Student: On this target, a tyrosine sits between two acids, an aspartate before it and a glutamate after it. What would a nanobody need in order to grip that stretch? The target is a cupin domain-containing protein from Campylobacter.
Target sequence: MEVGVKEYQKGDYEQKHHHKITTEITLIVRGRVKMNGVEYQKGDIIVIEPNEASDFEALEDTISVVVKMPCVLDDKYLGEAK
Starting nanobody: EVQLVESGGGLVQPGGSLRLSCAASGYDVSKYTTGWYRQAPGKGREFVAAIHTDGSTRYADSVKGRFTISRDNSKNTVYLQMNSLRAEDTAVYYCAAIDDGSFNDKYWGQGTQVTVSS

Predicted complex (target, then binder):
Amino acid sequence: MEVGVKEYQKGDYEQKHHHKITTEITLIVRGRVKMNGVEYQKGDIIVIEPNEASDFEALEDTISVVVKMPCVLDDKYLGEAK
Amino acid sequence: EVQLVESGGGLVQPGGSLRLSCAASGYDVSKYTTGWYRQAPGKGREFVAAIHTDGSTRYADSVKGRFTISRDNSKNTVYLQMNSLRAEDTAVYYCAAIDDGSFNDKYWGQGTQVTVSS
């Protein structure tokens, strides 16, 4: 399991990507974001399962905690899963 | 060992133009997203423009149609062409390399001052 903290400025965007093995859990600690067209705010938890694609746009200055289970090196792929 | 050096800032009249450069070393600009950010006195850093690895670009609404980000891979350099400058564009401009694979995903330059004054 891997846990990290990410800091974003308003307007930052992560292109759509997916994982093949890892479940990615994102907690919004501060700010507002849009993921896959849906807005989230402080206290929200977003779960992205393997082969599920997601993007990320910071609508405000944002802090998130990201949990990856299991921790797998080089398991991030741009775009939709095929 | 990632280093970013901004240049090209200065004093310019409203309506004028400036071209900022972000010279990179320690990484290949074609393999990272590079962004321009700015910080006016008393404010936080705000997003201005980005160029992604696939060449796609993104702009803040306040600069669309006036600013253009570009990349020259042979010089390992990213540019910000700023046209039709306004007083509200006055800020320190920073470039950042964005490592999409890590939780500490920005490497910052030291900044270059842009002042738009009549």

Tutor: That tyrosine is the target's Tyr13, between Asp12 and Glu14. Nearby are the target's Gln9, Gln15, Glu57 and Lys76, so the surface mixes charge, polarity and aromatic rings. In the starting nanobody, numbered straight along its chain, Arg58 in CDR2 pairs with target Glu57, and Lys106 in CDR3 pairs with target Asp12. All the structures and binding outcomes we discuss are computed, not measured in a laboratory.

Student: Let's start with binder Asp100 in CDR3, whose backbone hydrogen-bonds to target Lys76. What does aspartate 100 to tyrosine do?

Tutor: This mutant ranks higher than the starting design, so it becomes the current lead. The backbone bond to Lys76 stays and one to target Lys6 joins it. The new side chain lies against target Tyr8, Tyr13 and Glu14 and hydrogen-bonds to the backbone of Tyr13. A likely reason is size: the broad aromatic ring covers surface that the short aspartate leaves bare.

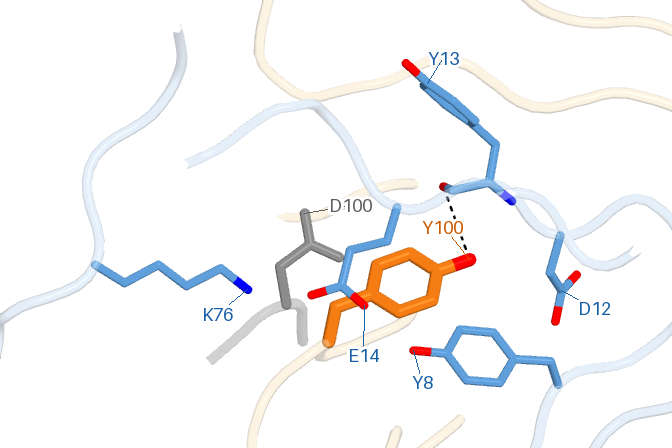
Aspartate 100 to tyrosine, with the old side chain in gray, the new one in orange and target residues Tyr8, Asp12, Tyr13, Glu14 and Lys76 in blue. Dashes in these pictures mark polar contacts in a single prediction; only those that persist from model to model count as bonds in the text.

Student: What if that position is small and polar instead, with tyrosine 100 to threonine?

Tutor: The threonine mutant scores below the current lead, which stays unchanged. Only the backbone bond to target Lys76 remains at position 100. The contacts with Tyr8, Tyr13 and Glu14 go, as do backbone bonds from the neighboring binder residues Gly101 and Ser102 to target Lys6 and Val5. Threonine is probably too small to replace the ring.

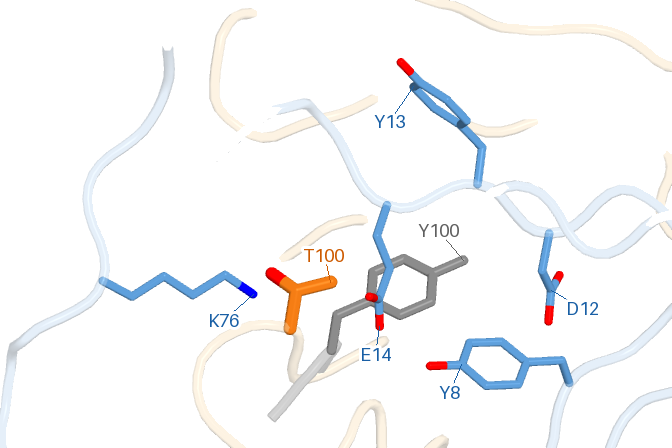
Tyrosine 100 to threonine, shown with target residues Tyr8, Asp12, Tyr13, Glu14 and Lys76.

Student: Now four substitutions together: aspartate 54 to asparagine in CDR2, and tyrosine 100 to serine, glycine 101 to aspartate and phenylalanine 103 to leucine in CDR3. How does that mutant do?

Tutor: It is predicted to bind far more weakly, and the lead is kept. In the lead, binder Asp54 hydrogen-bonds to target Gln15, Tyr100 covers the Tyr13 area, Gly101's backbone bonds to Lys6, and Phe103 rests on Val5. The model finds no dependable placement for the mutant, so there are no new contacts to compare. Losing the large ring at 100 may contribute, but the four effects can't be separated.

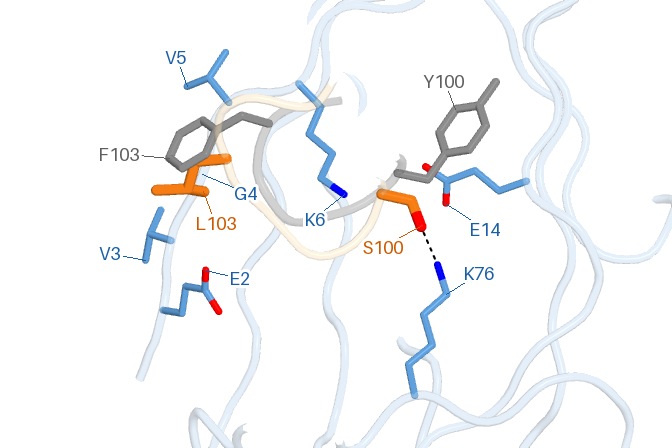
Tyrosine 100 to serine and phenylalanine 103 to leucine, shown with target residues Glu2, Val3, Gly4, Val5, Lys6, Glu14 and Lys76.

Student: Back to single changes. Glutamine is longer than threonine and can still hydrogen-bond. What about tyrosine 100 to glutamine?

Tutor: It comes out behind in the prediction, so Tyr100 stays. Glutamine keeps the side-chain bond to the backbone of target Tyr13, the contact with Glu14 and the backbone bond to Lys76. It loses the contacts with the Tyr8 and Tyr13 side chains, plus the backbone bond to Lys6. Polarity without an aromatic face seems not to be enough.

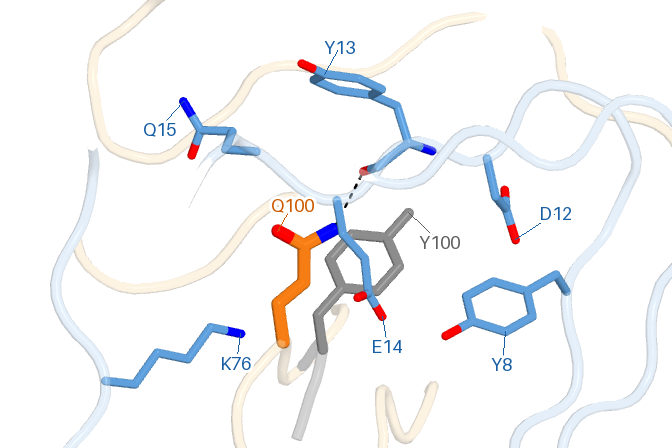
Tyrosine 100 to glutamine, shown with target residues Tyr8, Asp12, Tyr13, Glu14, Gln15 and Lys76.

Student: Histidine has a ring, though a smaller one. And tyrosine 100 to histidine?

Tutor: That substitution is predicted to be very harmful, and the lead stands. Tyrosine's contacts with target Tyr8, Tyr13 and Glu14 have no reliable counterpart, because the mutant's modelled placement is uncertain. The contacts don't explain why the drop is so large.

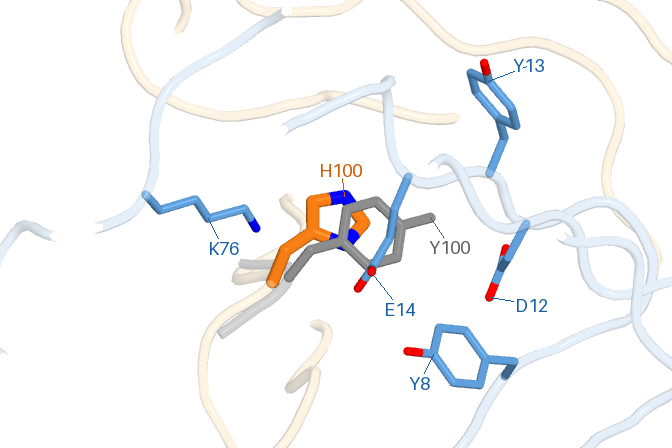
Tyrosine 100 to histidine, shown with target residues Tyr8, Asp12, Tyr13, Glu14 and Lys76.

Student: Let's move to CDR2, where binder Arg58 touches target Tyr13 and pairs with Glu57. What does arginine 58 to phenylalanine do?

Tutor: It ranks far lower, so arginine is retained. No trustworthy arrangement emerges for the mutant. The plain inference is charge: phenylalanine might still meet a tyrosine, but it cannot form a salt bridge with Glu57.

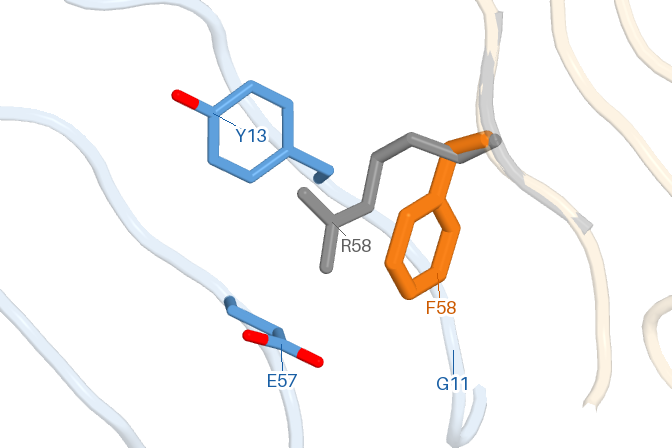
Arginine 58 to phenylalanine, laid onto the earlier design's pose, with target residues Gly11, Tyr13 and Glu57.

Student: At position 100 again, how does tyrosine 100 to asparagine compare?

Tutor: It scores below the lead, which does not change. As with threonine, only the backbone bond to target Lys76 survives at this position, and the neighboring backbone bonds to Lys6 and Val5 disappear. Binder Phe103 shifts its contact from Val5 to Val3. Asparagine, too, is probably too short to cover the tyrosines.

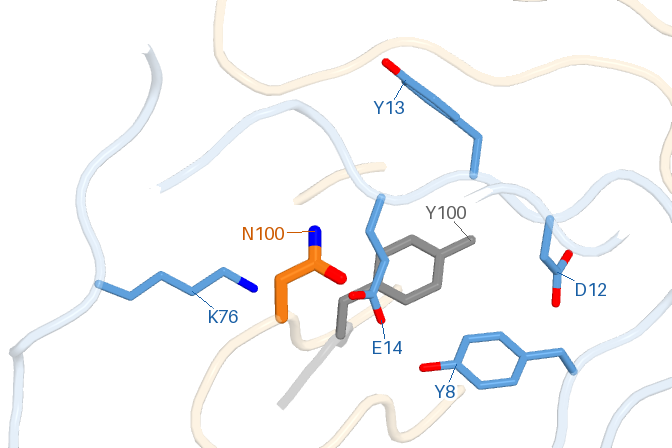
Tyrosine 100 to asparagine, shown with target residues Tyr8, Asp12, Tyr13, Glu14 and Lys76.

Student: Next door, binder Gly101 contributes only a backbone bond to target Lys6. Does glycine 101 to threonine change much?

Tutor: It is predicted to bind more weakly, so glycine stays. Threonine loses the Lys6 bond and makes only slight contact with target Lys68 and Lys76. Binder Ser102 also loses its bonds to Glu2 and Val5, and Tyr100 no longer meets Tyr8. The added side chain may crowd a spot that suits glycine.

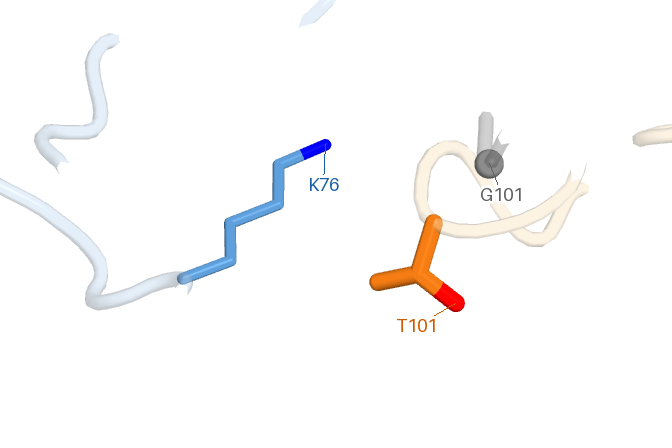
Glycine 101 to threonine, shown with target residue Lys76.

Student: Here is another group: histidine 52 to threonine in CDR2, with tyrosine 100 to aspartate, serine 102 to proline and lysine 106 to arginine in CDR3. Where does it land?

Tutor: Behind the current lead, which is kept. Asp100 gains a salt bridge with target Lys76 but gives up tyrosine's contacts. Thr52 bonds to Gln15 but no longer reaches Tyr13. Pro102 touches Glu2 and keeps the backbone bond to Val5, while Arg106 holds its salt bridge with Asp12 but loses the bond to Gln9. The new charge pair may not repay the lost contacts, though no single change can be blamed.

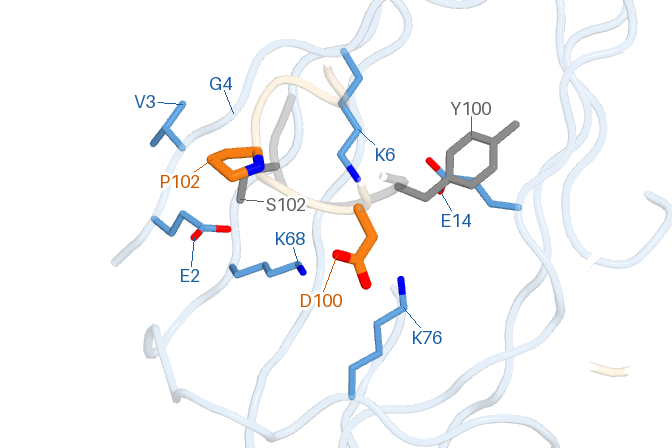
Tyrosine 100 to aspartate and serine 102 to proline, shown with target residues Glu2, Val3, Gly4, Lys6, Glu14, Lys68 and Lys76.

Student: And histidine 52 to aspartate, aspartate 54 to glutamate and arginine 58 to glutamine in CDR2, together with serine 102 to leucine in CDR3?

Tutor: This mutant is predicted to bind far more weakly, leaving the lead in place. Its modelled placement can't be relied on. In the lead, His52 meets target Tyr13 and Gln15, Asp54 bonds to Gln15, Arg58 pairs with Glu57, and Ser102 bonds to Glu2 and Val5. Glutamine's lack of charge at 58 would cost the Glu57 salt bridge, but the group doesn't isolate that effect.

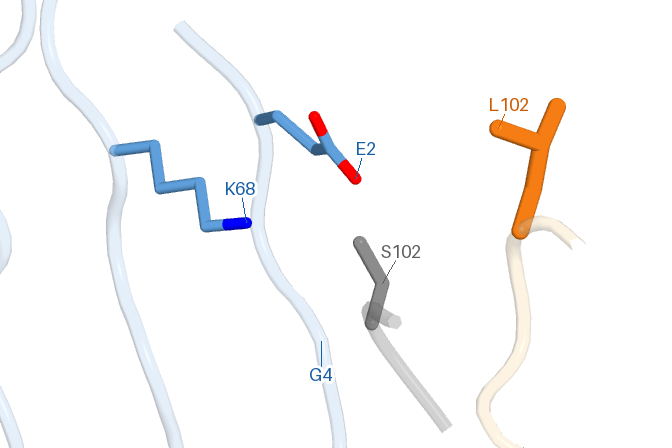
Serine 102 to leucine, laid onto the earlier design's pose, with target residues Glu2, Gly4 and Lys68.

Student: What about threonine 33 to serine in CDR1, threonine 53 to isoleucine in CDR2, and glycine 101 to arginine with serine 102 to leucine in CDR3?

Tutor: That combination ranks far lower, and none of it is adopted. Again the model settles on no clear arrangement. Thr33 has only a marginal contact with target Gln15, but Thr53 hydrogen-bonds to it, and isoleucine's side chain cannot. That may matter, yet the four changes remain entangled.

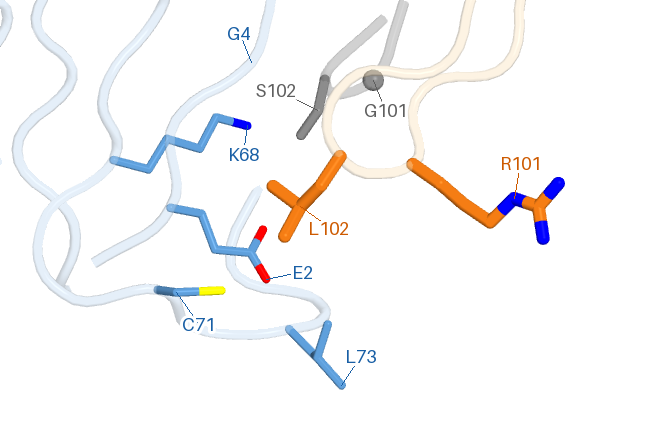
Serine 102 to leucine and glycine 101 to arginine, shown with target residues Glu2, Gly4, Lys68, Cys71 and Leu73.

Student: If charge matters at position 58, does arginine 58 to lysine keep the binding?

Tutor: Not fully: it comes out behind in the prediction, and Arg58 remains. Lysine keeps the salt bridge with target Glu57 and the contact with Tyr13, and even adds contact with Glu57. The listed contacts therefore don't explain the loss; positive charge alone just seems insufficient.

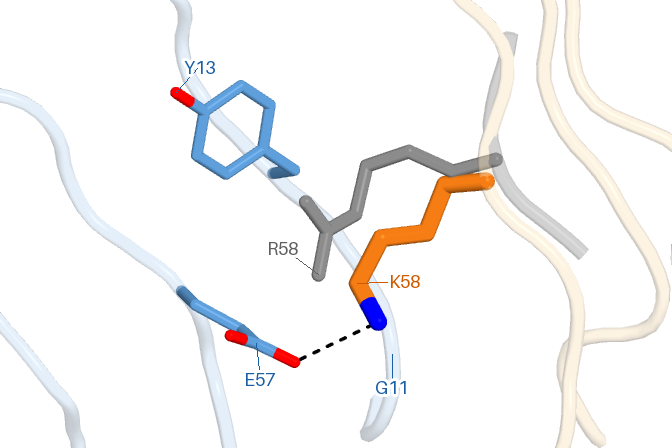
Arginine 58 to lysine, shown with target residues Gly11, Tyr13 and Glu57.

Student: Then threonine 53 to lysine, facing target Gln15?

Tutor: It scores below the lead, so threonine stays. Lysine loses the hydrogen bond to Gln15 and has only a faint contact left. Binder Ser56 picks up a bond to Gln15, but Tyr100's backbone bond to Lys6 is lost. A long, charged side chain may simply suit this neutral partner less well.

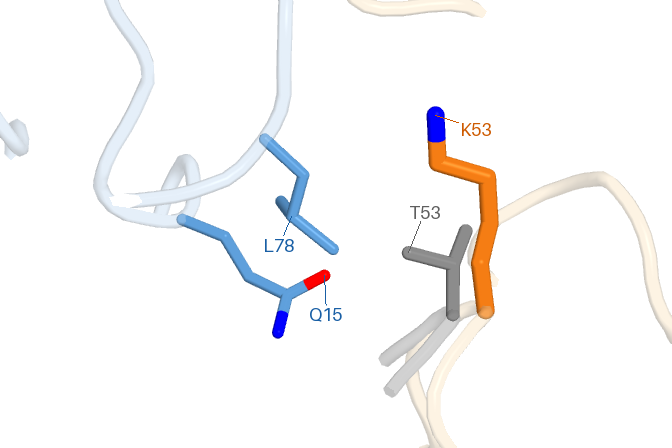
Threonine 53 to lysine, shown with target residues Gln15 and Leu78.

Student: Now serine 102 to proline by itself. Serine's side chain bonds to target Glu2, and its backbone pairs with Val5.

Tutor: This one is predicted to bind more tightly, and the current lead now carries Tyr100 and Pro102. The Glu2 bond goes, as does Tyr100's backbone bond to Lys6, while the Val5 backbone bond holds. The backbone of binder Arg45 gains a bond to target Gln9. Proline's rigidity may steady the loop, but the contacts alone don't account for the gain.

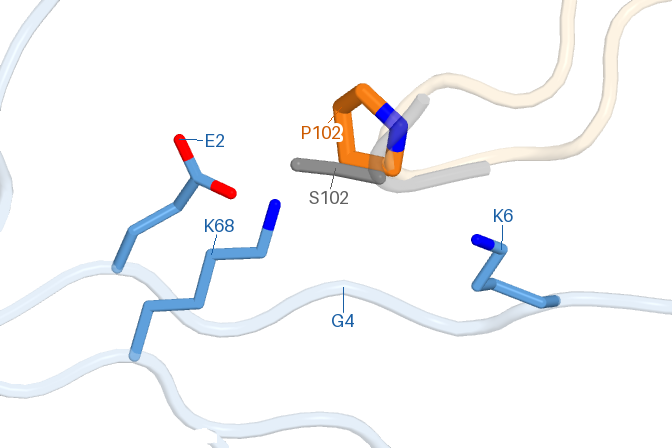
Serine 102 to proline, shown with target residues Glu2, Gly4, Lys6 and Lys68.

Student: On that lead, try histidine 52 to phenylalanine in CDR2, and isoleucine 98 to arginine, tyrosine 100 to aspartate and aspartate 105 to threonine in CDR3.

Tutor: The four-part mutant comes out ahead in the prediction, and all four substitutions are carried forward. Phe52 keeps the contacts with target Tyr13 and Gln15. Arg98, where isoleucine had no steady contact, bonds to the backbone of Tyr13, as Tyr100's side chain did. Asp100 forms a salt bridge with Lys76, although it lies near the like-charged Glu14. Position 105 has no steady target contact before or after. The new polar and charged contacts may compensate for the lost tyrosine, but the credit can't be divided.

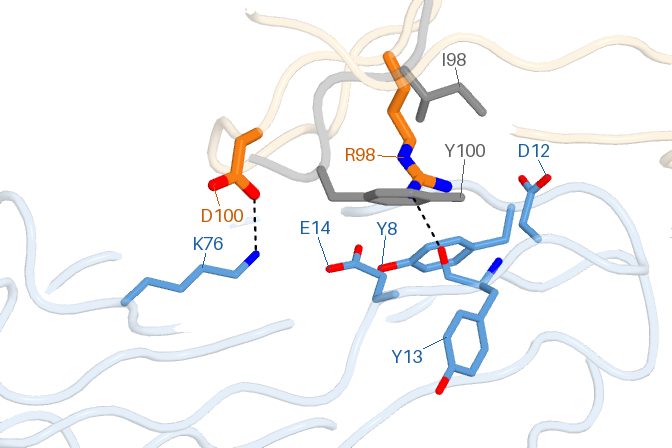
Tyrosine 100 to aspartate and isoleucine 98 to arginine, shown with target residues Tyr8, Asp12, Tyr13, Glu14 and Lys76.

Student: And from there, phenylalanine 52 to tyrosine, aspartate 100 to threonine, proline 102 to serine and phenylalanine 103 to leucine?

Tutor: Far below the current lead, which is retained. Tyr52 bonds to the backbone of target Tyr13, and Ser102 bonds to Glu2 and, through its backbone, to Lys68. However, Thr100 loses the salt bridge with Lys76, Ser102 loses the Val5 backbone bond, and Leu103 has only light contacts. Loss of the charge pair may contribute, but the changes aren't separated.

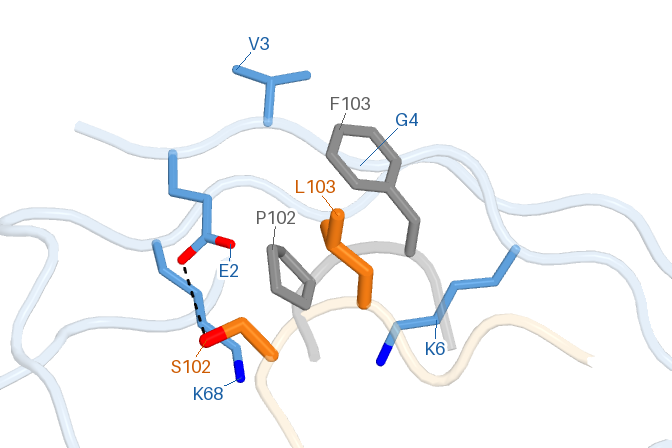
Proline 102 to serine and phenylalanine 103 to leucine, with the old binder laid onto the new pose and target residues Glu2, Val3, Gly4, Lys6 and Lys68.

Student: So which design is the overall best, and what does it teach?

Tutor: It is the lead carrying Phe52, Arg98, Pro102 and Thr105, with position 100 back to its original aspartate. It is predicted to bind far more tightly than the starting design, with a confidently modelled interface.
Best design: EVQLVESGGGLVQPGGSLRLSCAASGYDVSKYTTGWYRQAPGKGREFVAAIFTDGSTRYADSVKGRFTISRDNSKNTVYLQMNSLRAEDTAVYYCAARDDGPFNTKYWGQGTQVTVSS

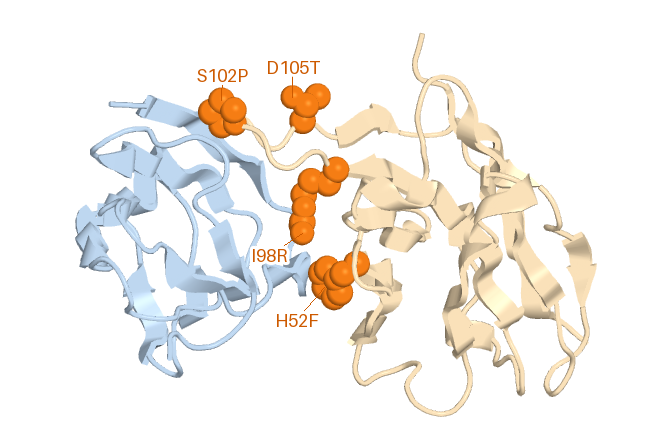
The whole final complex, with the target in pale blue, the binder in pale orange and the side chains that differ from the start as orange spheres.

Student: What does this target want from a binder?

Tutor: The predictions favor arginine at 58, facing target Glu57 and Tyr13; both lysine and phenylalanine fall short there. They favor a small, polar threonine at 53 for Gln15 over lysine, and glycine at 101 over threonine. At 102, proline helps by itself, while leucine appears only in groups that fail badly.

Position 100 depends on its surroundings. Tyrosine outranks threonine, glutamine, histidine and asparagine when each is tried alone, yet aspartate facing Lys76 succeeds alongside Phe52, Arg98 and Thr105. An aromatic residue at 52 and arginine at 98 look promising, but they were tested only in groups.

Binder Tyr37 and Lys106 both engage target Asp12, and Lys106 also reaches Gln9, so they are sensible to keep, though neither was tested alone. The same caution covers Asp54 and Phe103, whose replacements appear only in failing groups. What to avoid is giving up the charge pair at 58, adding bulk at 101, or shrinking Tyr100 without new contacts to make up for it.